Designing a minibinder against a GNAT acetyltransferase

A helical arginine marks this site on the target, a GNAT-family acetyltransferase from the Brucella/Ochrobactrum group. It hydrogen-bonds to the backbone of a binder loop and lines the pocket holding that loop's tryptophan.

Target sequence: MIRRAVMADIPAIVSLGRQFYNSADFEIEASAPWFSMAVSTYIQDAERLCIVYDNGCVKGFLMACYGQSDLFPIKVADEQLLYVATDARGNAWTELRQAFEQWAKDKGCKRIQLTAQNVVKPELMARLYRRSGYALADLVFFKNI

Starting binder: RRRRRRPRLRFRVTVDVRDPRDGGAPLTVTIFVFDPVDAWNENEVDQIYVIVQFERRGRSINYLFLFETDEEAERFLRRFLRYLRRLR

The predicted pose of the binder on its target:
Amino acid sequence: MIRRAVMADIPAIVSLGRQFYNSADFEIEASAPWFSMAVSTYIQDAERLCIVYDNGCVKGFLMACYGQSDLFPIKVADEQLLYVATDARGNAWTELRQAFEQWAKDKGCKRIQLTAQNVVKPELMARLYRRSGYALADLVFFKNI
Amino acid sequence: RRRRRRPRLRFRVTVDVRDPRDGGAPLTVTIFVFDPVDAWNENEVDQIYVIVQFERRGRSINYLFLFETDEEAERFLRRFLRYLRRLR
């Protein structure tokens, strides 16, 4: 079942966030209080979304925002983080994605963007996104300084 | 079956006050107190999270406060709630 996260969900979402950060080397140290604050903001901010997959316990979450594009006269919804526990893959990912798409439609967005972290099986994720109607929009590179 | 510690929201409290910095406009303050959140790395320690939400005209801003002990968190809460009640 997909539902909006509430503040009481923060410990479960933080636990899943820890799994996400441990799943690859992001080359930046992750911080529990920093992530927890971010989650609280996504739960409460009217311009953001935080939803959970709850099947008796929280097994996945999606954080997103939307806004006016600077480059096109449209609103765009952007996924910030989508994570599903390993033992709940499949249904949870699809249901979270579909709820995000509906939320974006309800906000009047004309484009939605999902990411595939290069450090987390990007080719598999790209294939799954294409099957769901997404096209490759951009490649983003980082450099720590 | 062995019981695993599950951090939770311990409680929340809401206080409606008048904001002296905004002409006495209504301000809703909600305080969320959680069980300790485990450290994620060696530069962190387990801490009690207290999130304070200020809500004005339907917009909210959250602040996170961190305490290492229940006594420290309780002392903060006692002082902060006393202050808020004086703004009524």

All structures here are modelled, and all binding effects are computed from them rather than measured. Each trial changes the reference, meaning the best design so far. Residues belong to the binder unless assigned to the target.

1. Q: Does changing phenylalanine 32 to tyrosine and asparagine 43 to arginine strengthen the binder's hold? A: No, predicted binding gets much weaker. Phe32 rests against target Met7 and Asn43 hydrogen-bonds to target Glu29 in the reference. The variant cannot be placed reliably, so its contacts offer no explanation.

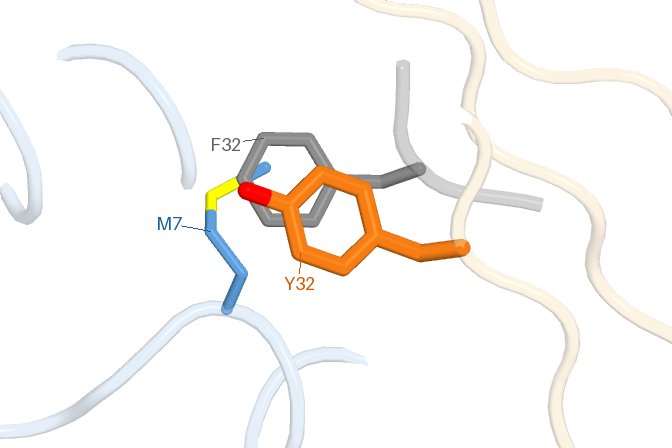
Phenylalanine 32 to tyrosine beside target Met7, with the old side chain gray, the new one orange and the target blue. Only one of the repeated predictions is pictured each time, with dashes for its possible hydrogen bonds; some don't hold up in repeat predictions, and the text doesn't count them.

2. Q: Would a variant with tyrosine 49 to phenylalanine and glutamate 55 to lysine outcompete the reference? A: No, it is predicted to lose badly. Tyr49 lies against target Pro33 and Ser36, while Glu55 has no steady partner. No dependable pose emerges; the lost hydroxyl or the reversed charge could be responsible.

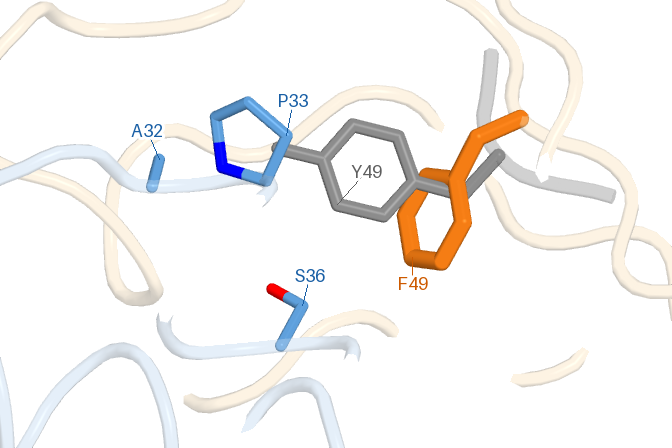
Tyrosine 49 to phenylalanine, overlaid on the earlier pose near target Ala32, Pro33 and Ser36.

3. Q: With glutamate 44 to leucine and tyrosine 63 to leucine, does the binder retain less affinity? A: Yes, far less is predicted. Glu44 hydrogen-bonds to target Ser31 and the target Ala32 backbone; Tyr63 only grazes target Met37. Leucine's side chain cannot make such bonds, a plausible cause, although the variant's placement is uncertain.

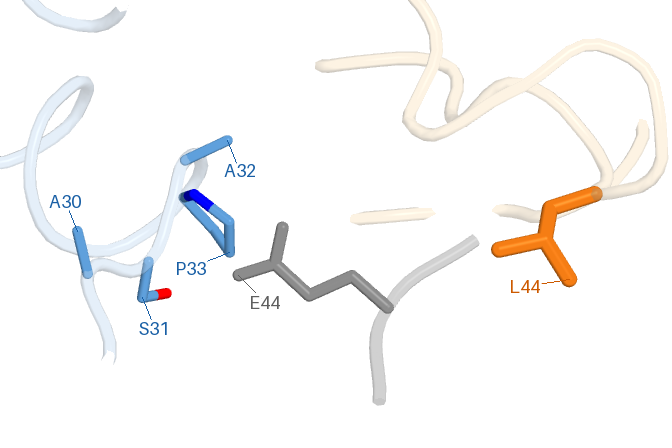
Glutamate 44 to leucine, overlaid on the earlier pose near target Ala30 through Pro33.

4. Q: Does changing arginine 8 to alanine and alanine 39 to aspartate tighten binding? A: No, modelled binding weakens sharply. Position 8 still brushes target Pro11, and the backbone at 39 still bonds to target Arg18. Trp40 gains a hydrogen bond to the target Val14 backbone, but Glu44 loses its bond to target Ser31, which may matter more.

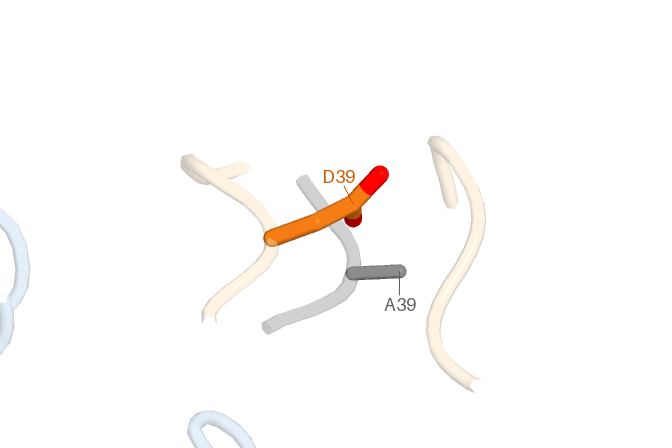
Alanine 39 to aspartate, with no target residue near enough to draw.

5. Q: Would phenylalanine 32 to tyrosine plus tyrosine 49 to histidine beat the reference? A: Yes, it is predicted to, and it becomes the reference. Tyr32 keeps an aromatic ring against target Met7. His49 stays against target Pro33 and now hydrogen-bonds to target Ser36. The smaller polar ring may suit that serine, though neither change is tested alone.

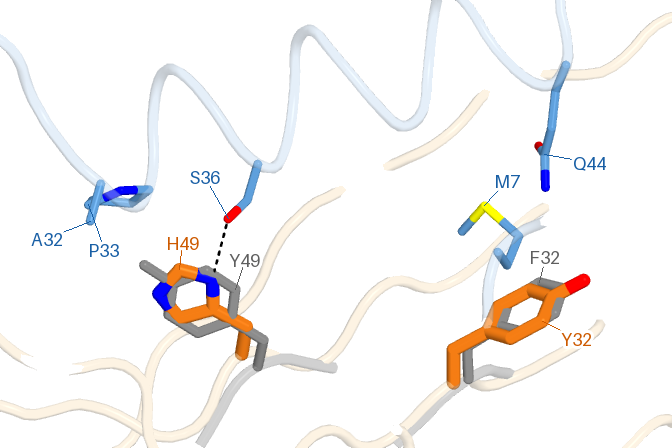
Tyrosine 49 to histidine and phenylalanine 32 to tyrosine, with target Met7, Pro33 and Ser36.

6. Q: With phenylalanine 34 to methionine and serine 60 to glutamine, does affinity fall? A: Yes, predicted affinity falls. Met34 keeps the ring's contacts with target Ile10 and Pro11 but misses target Met7. Gln60 newly reaches target Gln44, while Asn62 loses its bond to the target Ser40 backbone. Added loop contacts apparently fail to compensate.

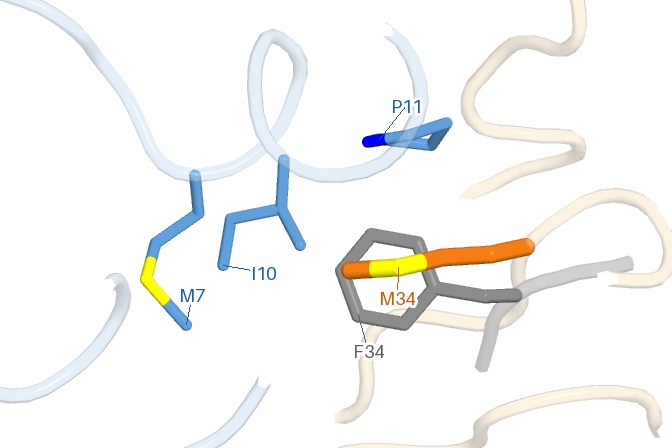
Phenylalanine 34 to methionine, with target Met7, Ile10 and Pro11.

7. Q: Does changing alanine 39 to glycine and leucine 64 to tyrosine strengthen the hold? A: No, computed binding is much weaker. Gly39 keeps the backbone bond to target Arg18. Tyr64 stays on target Met37 but trades target Pro33 for Ser36, and its bulk may displace Asn62, which loses target Met37 and its bonds to target Ser40. Glu42 also approaches the like-charged target Glu29.

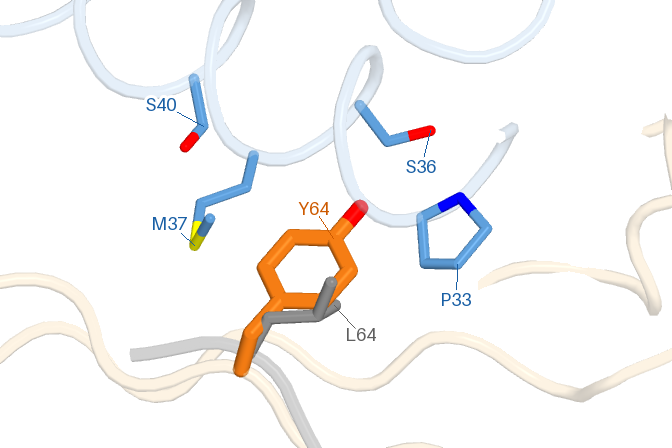
Leucine 64 to tyrosine, with target Pro33, Ser36, Met37 and Ser40.

8. Q: Would leucine 9 to alanine plus serine 60 to threonine outcompete the reference? A: No, it is expected to lose heavily. Ala9 gives up leucine's contact with target Ala8, probably because it is too short, and position 60 remains unengaged. Phe34 also loses target Ile10, and Gln53 parts from target Gln44.

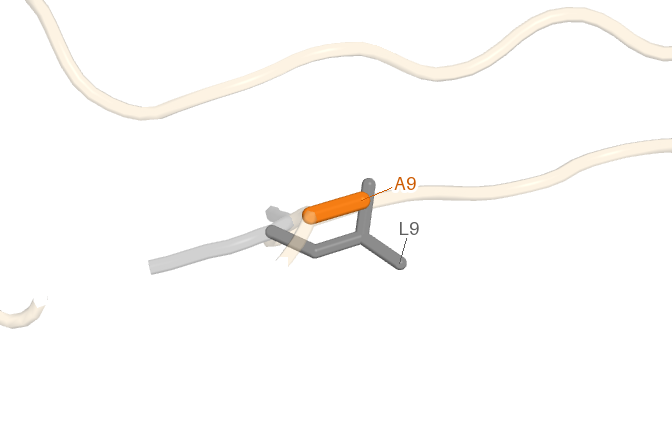
Leucine 9 to alanine, with the old binder overlaid on the new pose and no target residue within drawing range.

9. Q: With leucine 9 to valine and alanine 39 to glycine, is less affinity retained? A: Yes, far less is predicted. The positions keep their respective contacts with target Ala8 and Arg18, though Gln53 stops packing against target Gln44. The contacts explain little; glycine, also present in trial 7, may loosen the loop.

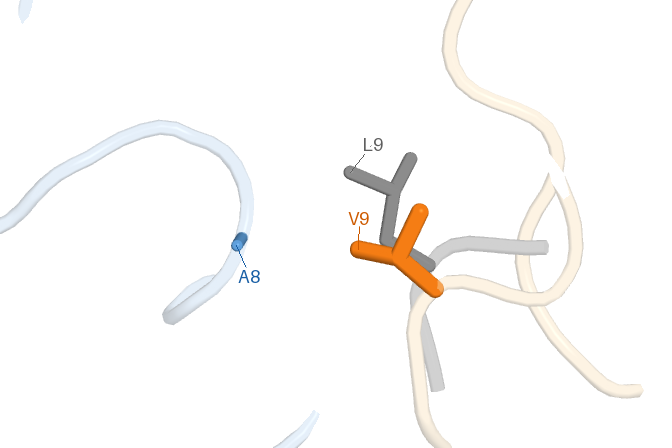
Leucine 9 to valine beside target Ala8.

10. Q: Does changing tyrosine 32 to glutamine and glutamine 53 to glutamate strengthen binding? A: No, predicted binding stays roughly level, and the reference stands. Gln32 leaves target Met7 and skims target Ala8, while Glu53 loses target Gln44. The binder shifts, and new packing by Pro7 on target Pro11 and Ser15 may help offset the losses.

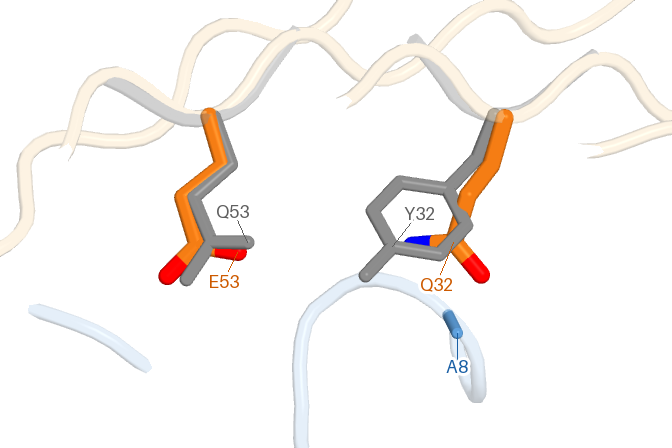
Tyrosine 32 to glutamine and glutamine 53 to glutamate, with target Ala8 and the old binder overlaid on the new pose.

11. Q: Would valine 37 to methionine plus glutamine 53 to valine outcompete the reference? A: Yes, it is predicted to, and both changes carry forward. Val37 only grazes target Val14 and Ala32, whereas the longer Met37 settles against nonpolar target Pro11 and Val14. Asp38 gains a salt bridge to target Arg18. Val53 keeps packing against target Gln44 without the hydrogen bond. Better packing is a plausible reason, but the changes cannot be separated.

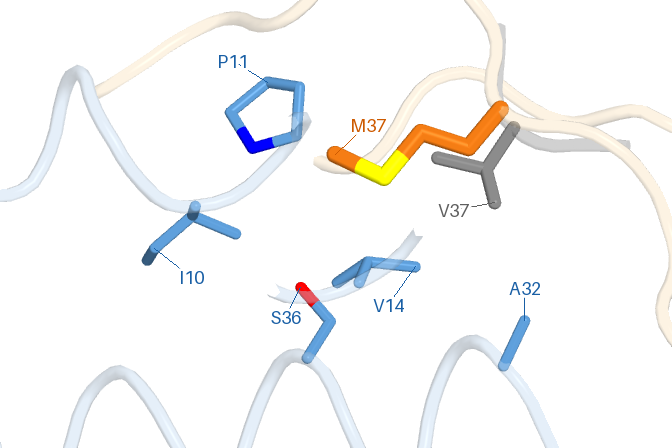
Valine 37 to methionine, with target Ile10, Pro11, Val14, Ala32 and Ser36.

12. Q: With arginine 21 to glutamate and asparagine 43 to arginine, does the binder retain less affinity? A: No, predicted affinity is about the same, so the reference stays. Position 21 has no steady partner either way. Arg43 replaces a hydrogen bond to target Glu29 with a salt bridge, perhaps an even trade once water competes.

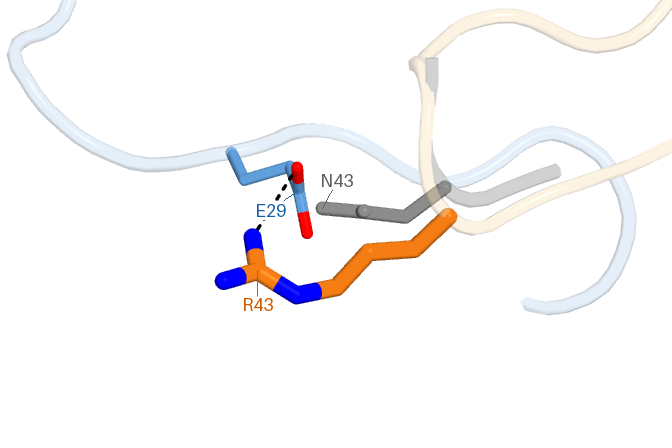
Asparagine 43 to arginine beside target Glu29.

13. Q: Does changing arginine 8 to glutamate and phenylalanine 34 to tryptophan improve the grip? A: No, modelled binding gets weaker. Glu8 loses a light touch on target Pro11. Trp34 covers target Met7, Ile10 and Pro11 as phenylalanine does, so the larger ring finds no new partner. The cause remains unclear.

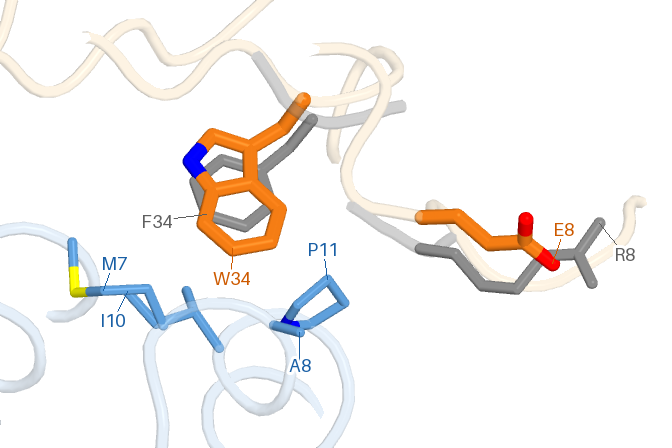
Phenylalanine 34 to tryptophan and arginine 8 to glutamate, with target Met7, Ala8, Ile10 and Pro11.

14. Q: Would aspartate 38 to proline plus asparagine 43 to arginine beat the reference? A: No, it is predicted to fall far behind. Asp38 pairs with target Arg18 and Asn43 with target Glu29, but the variant has no trustworthy pose. Proline removes a charge and restricts the backbone, which the loop may not tolerate alongside a second change.

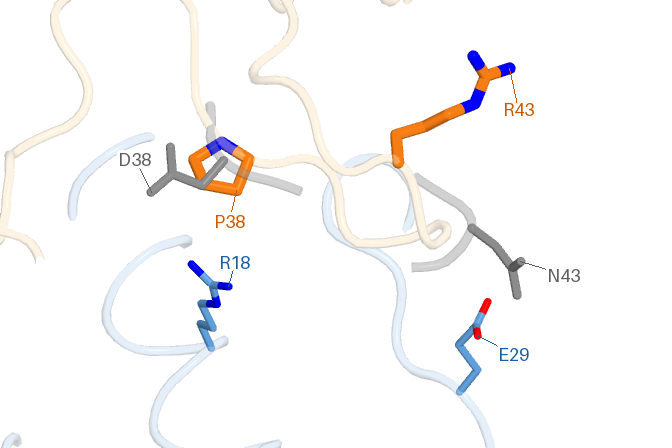
Aspartate 38 to proline and asparagine 43 to arginine, overlaid on the earlier pose near target Arg18 and Glu29.

15. Q: With arginine 1 to methionine and asparagine 43 to arginine, does affinity drop? A: No, computed affinity holds about steady, and neither change is kept. Position 1 remains without a stable contact. Arg43 merely brushes target Glu29, suggesting that asparagine's hydrogen bond is dispensable here.

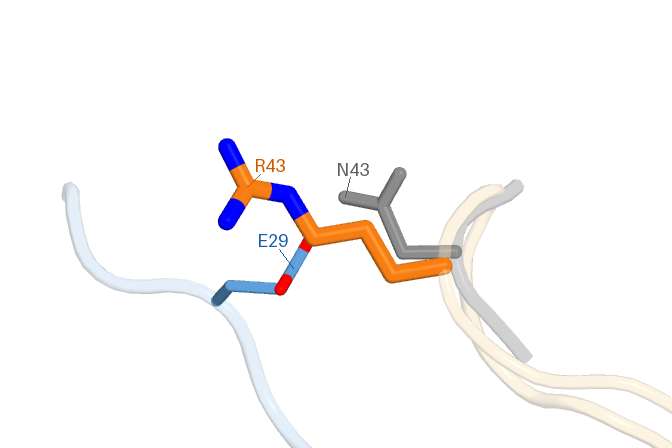
Asparagine 43 to arginine, shown with target Glu29.

16. Q: Does changing asparagine 43 to arginine and serine 60 to threonine strengthen binding? A: No, predicted binding stays roughly where it is, and the reference remains. Arg43 forms a salt bridge with target Glu29, again without evident benefit. Thr60, like serine, only skims target Gln44.

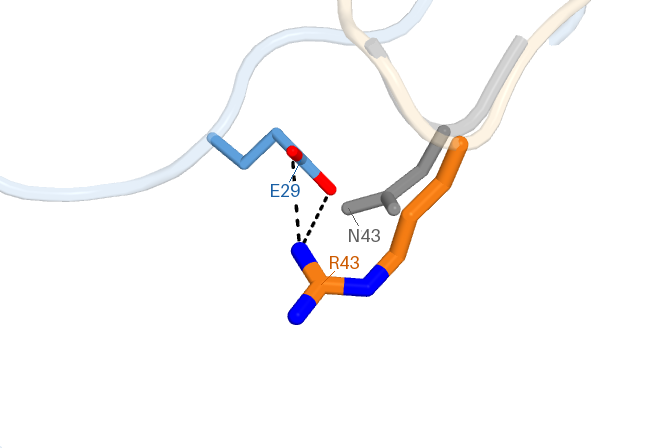
Asparagine 43 to arginine near target Glu29.

17. Q: Would arginine 21 to glutamate plus aspartate 38 to proline outcompete the reference? A: Plausibly not; they are predicted to be evenly matched. Position 21 stays unengaged, while Pro38 loses the salt bridge and lightly touches target Arg18 and Ala32. The bridge therefore seems optional, and trial 14 probably reflects its particular combination.

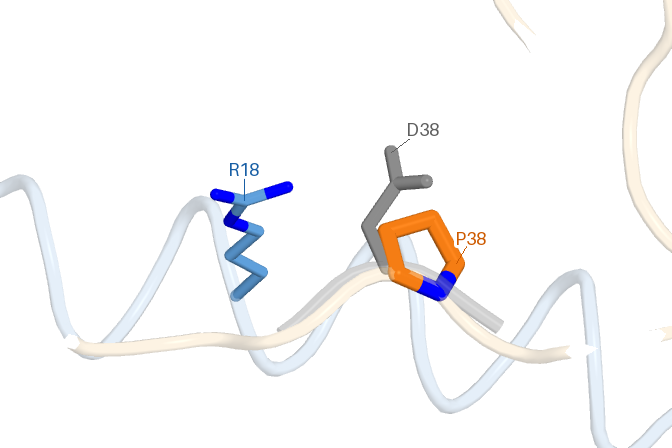
Aspartate 38 to proline beside target Arg18.

The best design comes from trial 11. It carries Tyr32, Met37, His49 and Val53, and is predicted to bind far better than the starting binder.

Final binder: RRRRRRPRLRFRVTVDVRDPRDGGAPLTVTIYVFDPMDAWNENEVDQIHVIVVFERRGRSINYLFLFETDEEAERFLRRFLRYLRRLR

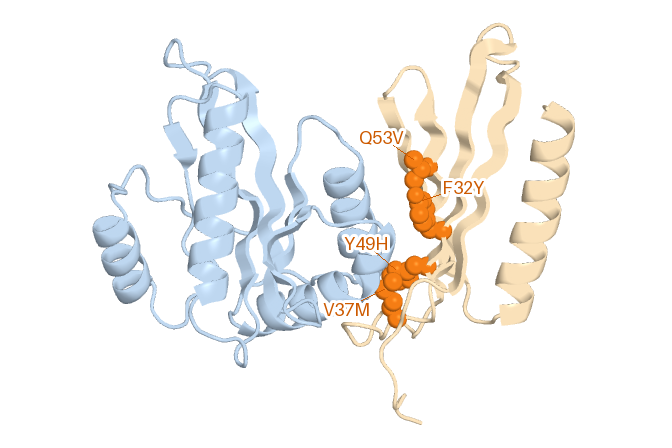
The final complex, with the target pale blue, the binder pale orange and side chains that differ from the start as orange spheres.

The predictions favor nonpolar cover for the target helix running from Met7 past Val14: leucine at 9, rings at 32 and 34, and methionine at 37. Trp40, never varied, fills the pocket around target Val14, Arg18, Tyr21 and Phe35. Polar Asn41 and Glu44 bond to the target stretch from Glu29 to Ala32. On the strands, favored designs pair His49 with target Ser36, Asn62 with target Ser40, compact Val53 with target Gln44, and Leu64 and Leu66 with target Pro33.

Because changes come in pairs, the warnings are tentative. The predictions disfavor shortening Leu9, replacing Phe34 or Ala39, making Glu44 nonpolar, removing the polar group at 49 and enlarging Leu64. Arginine at 43 brings no predicted gain, and is best avoided alongside proline at 38.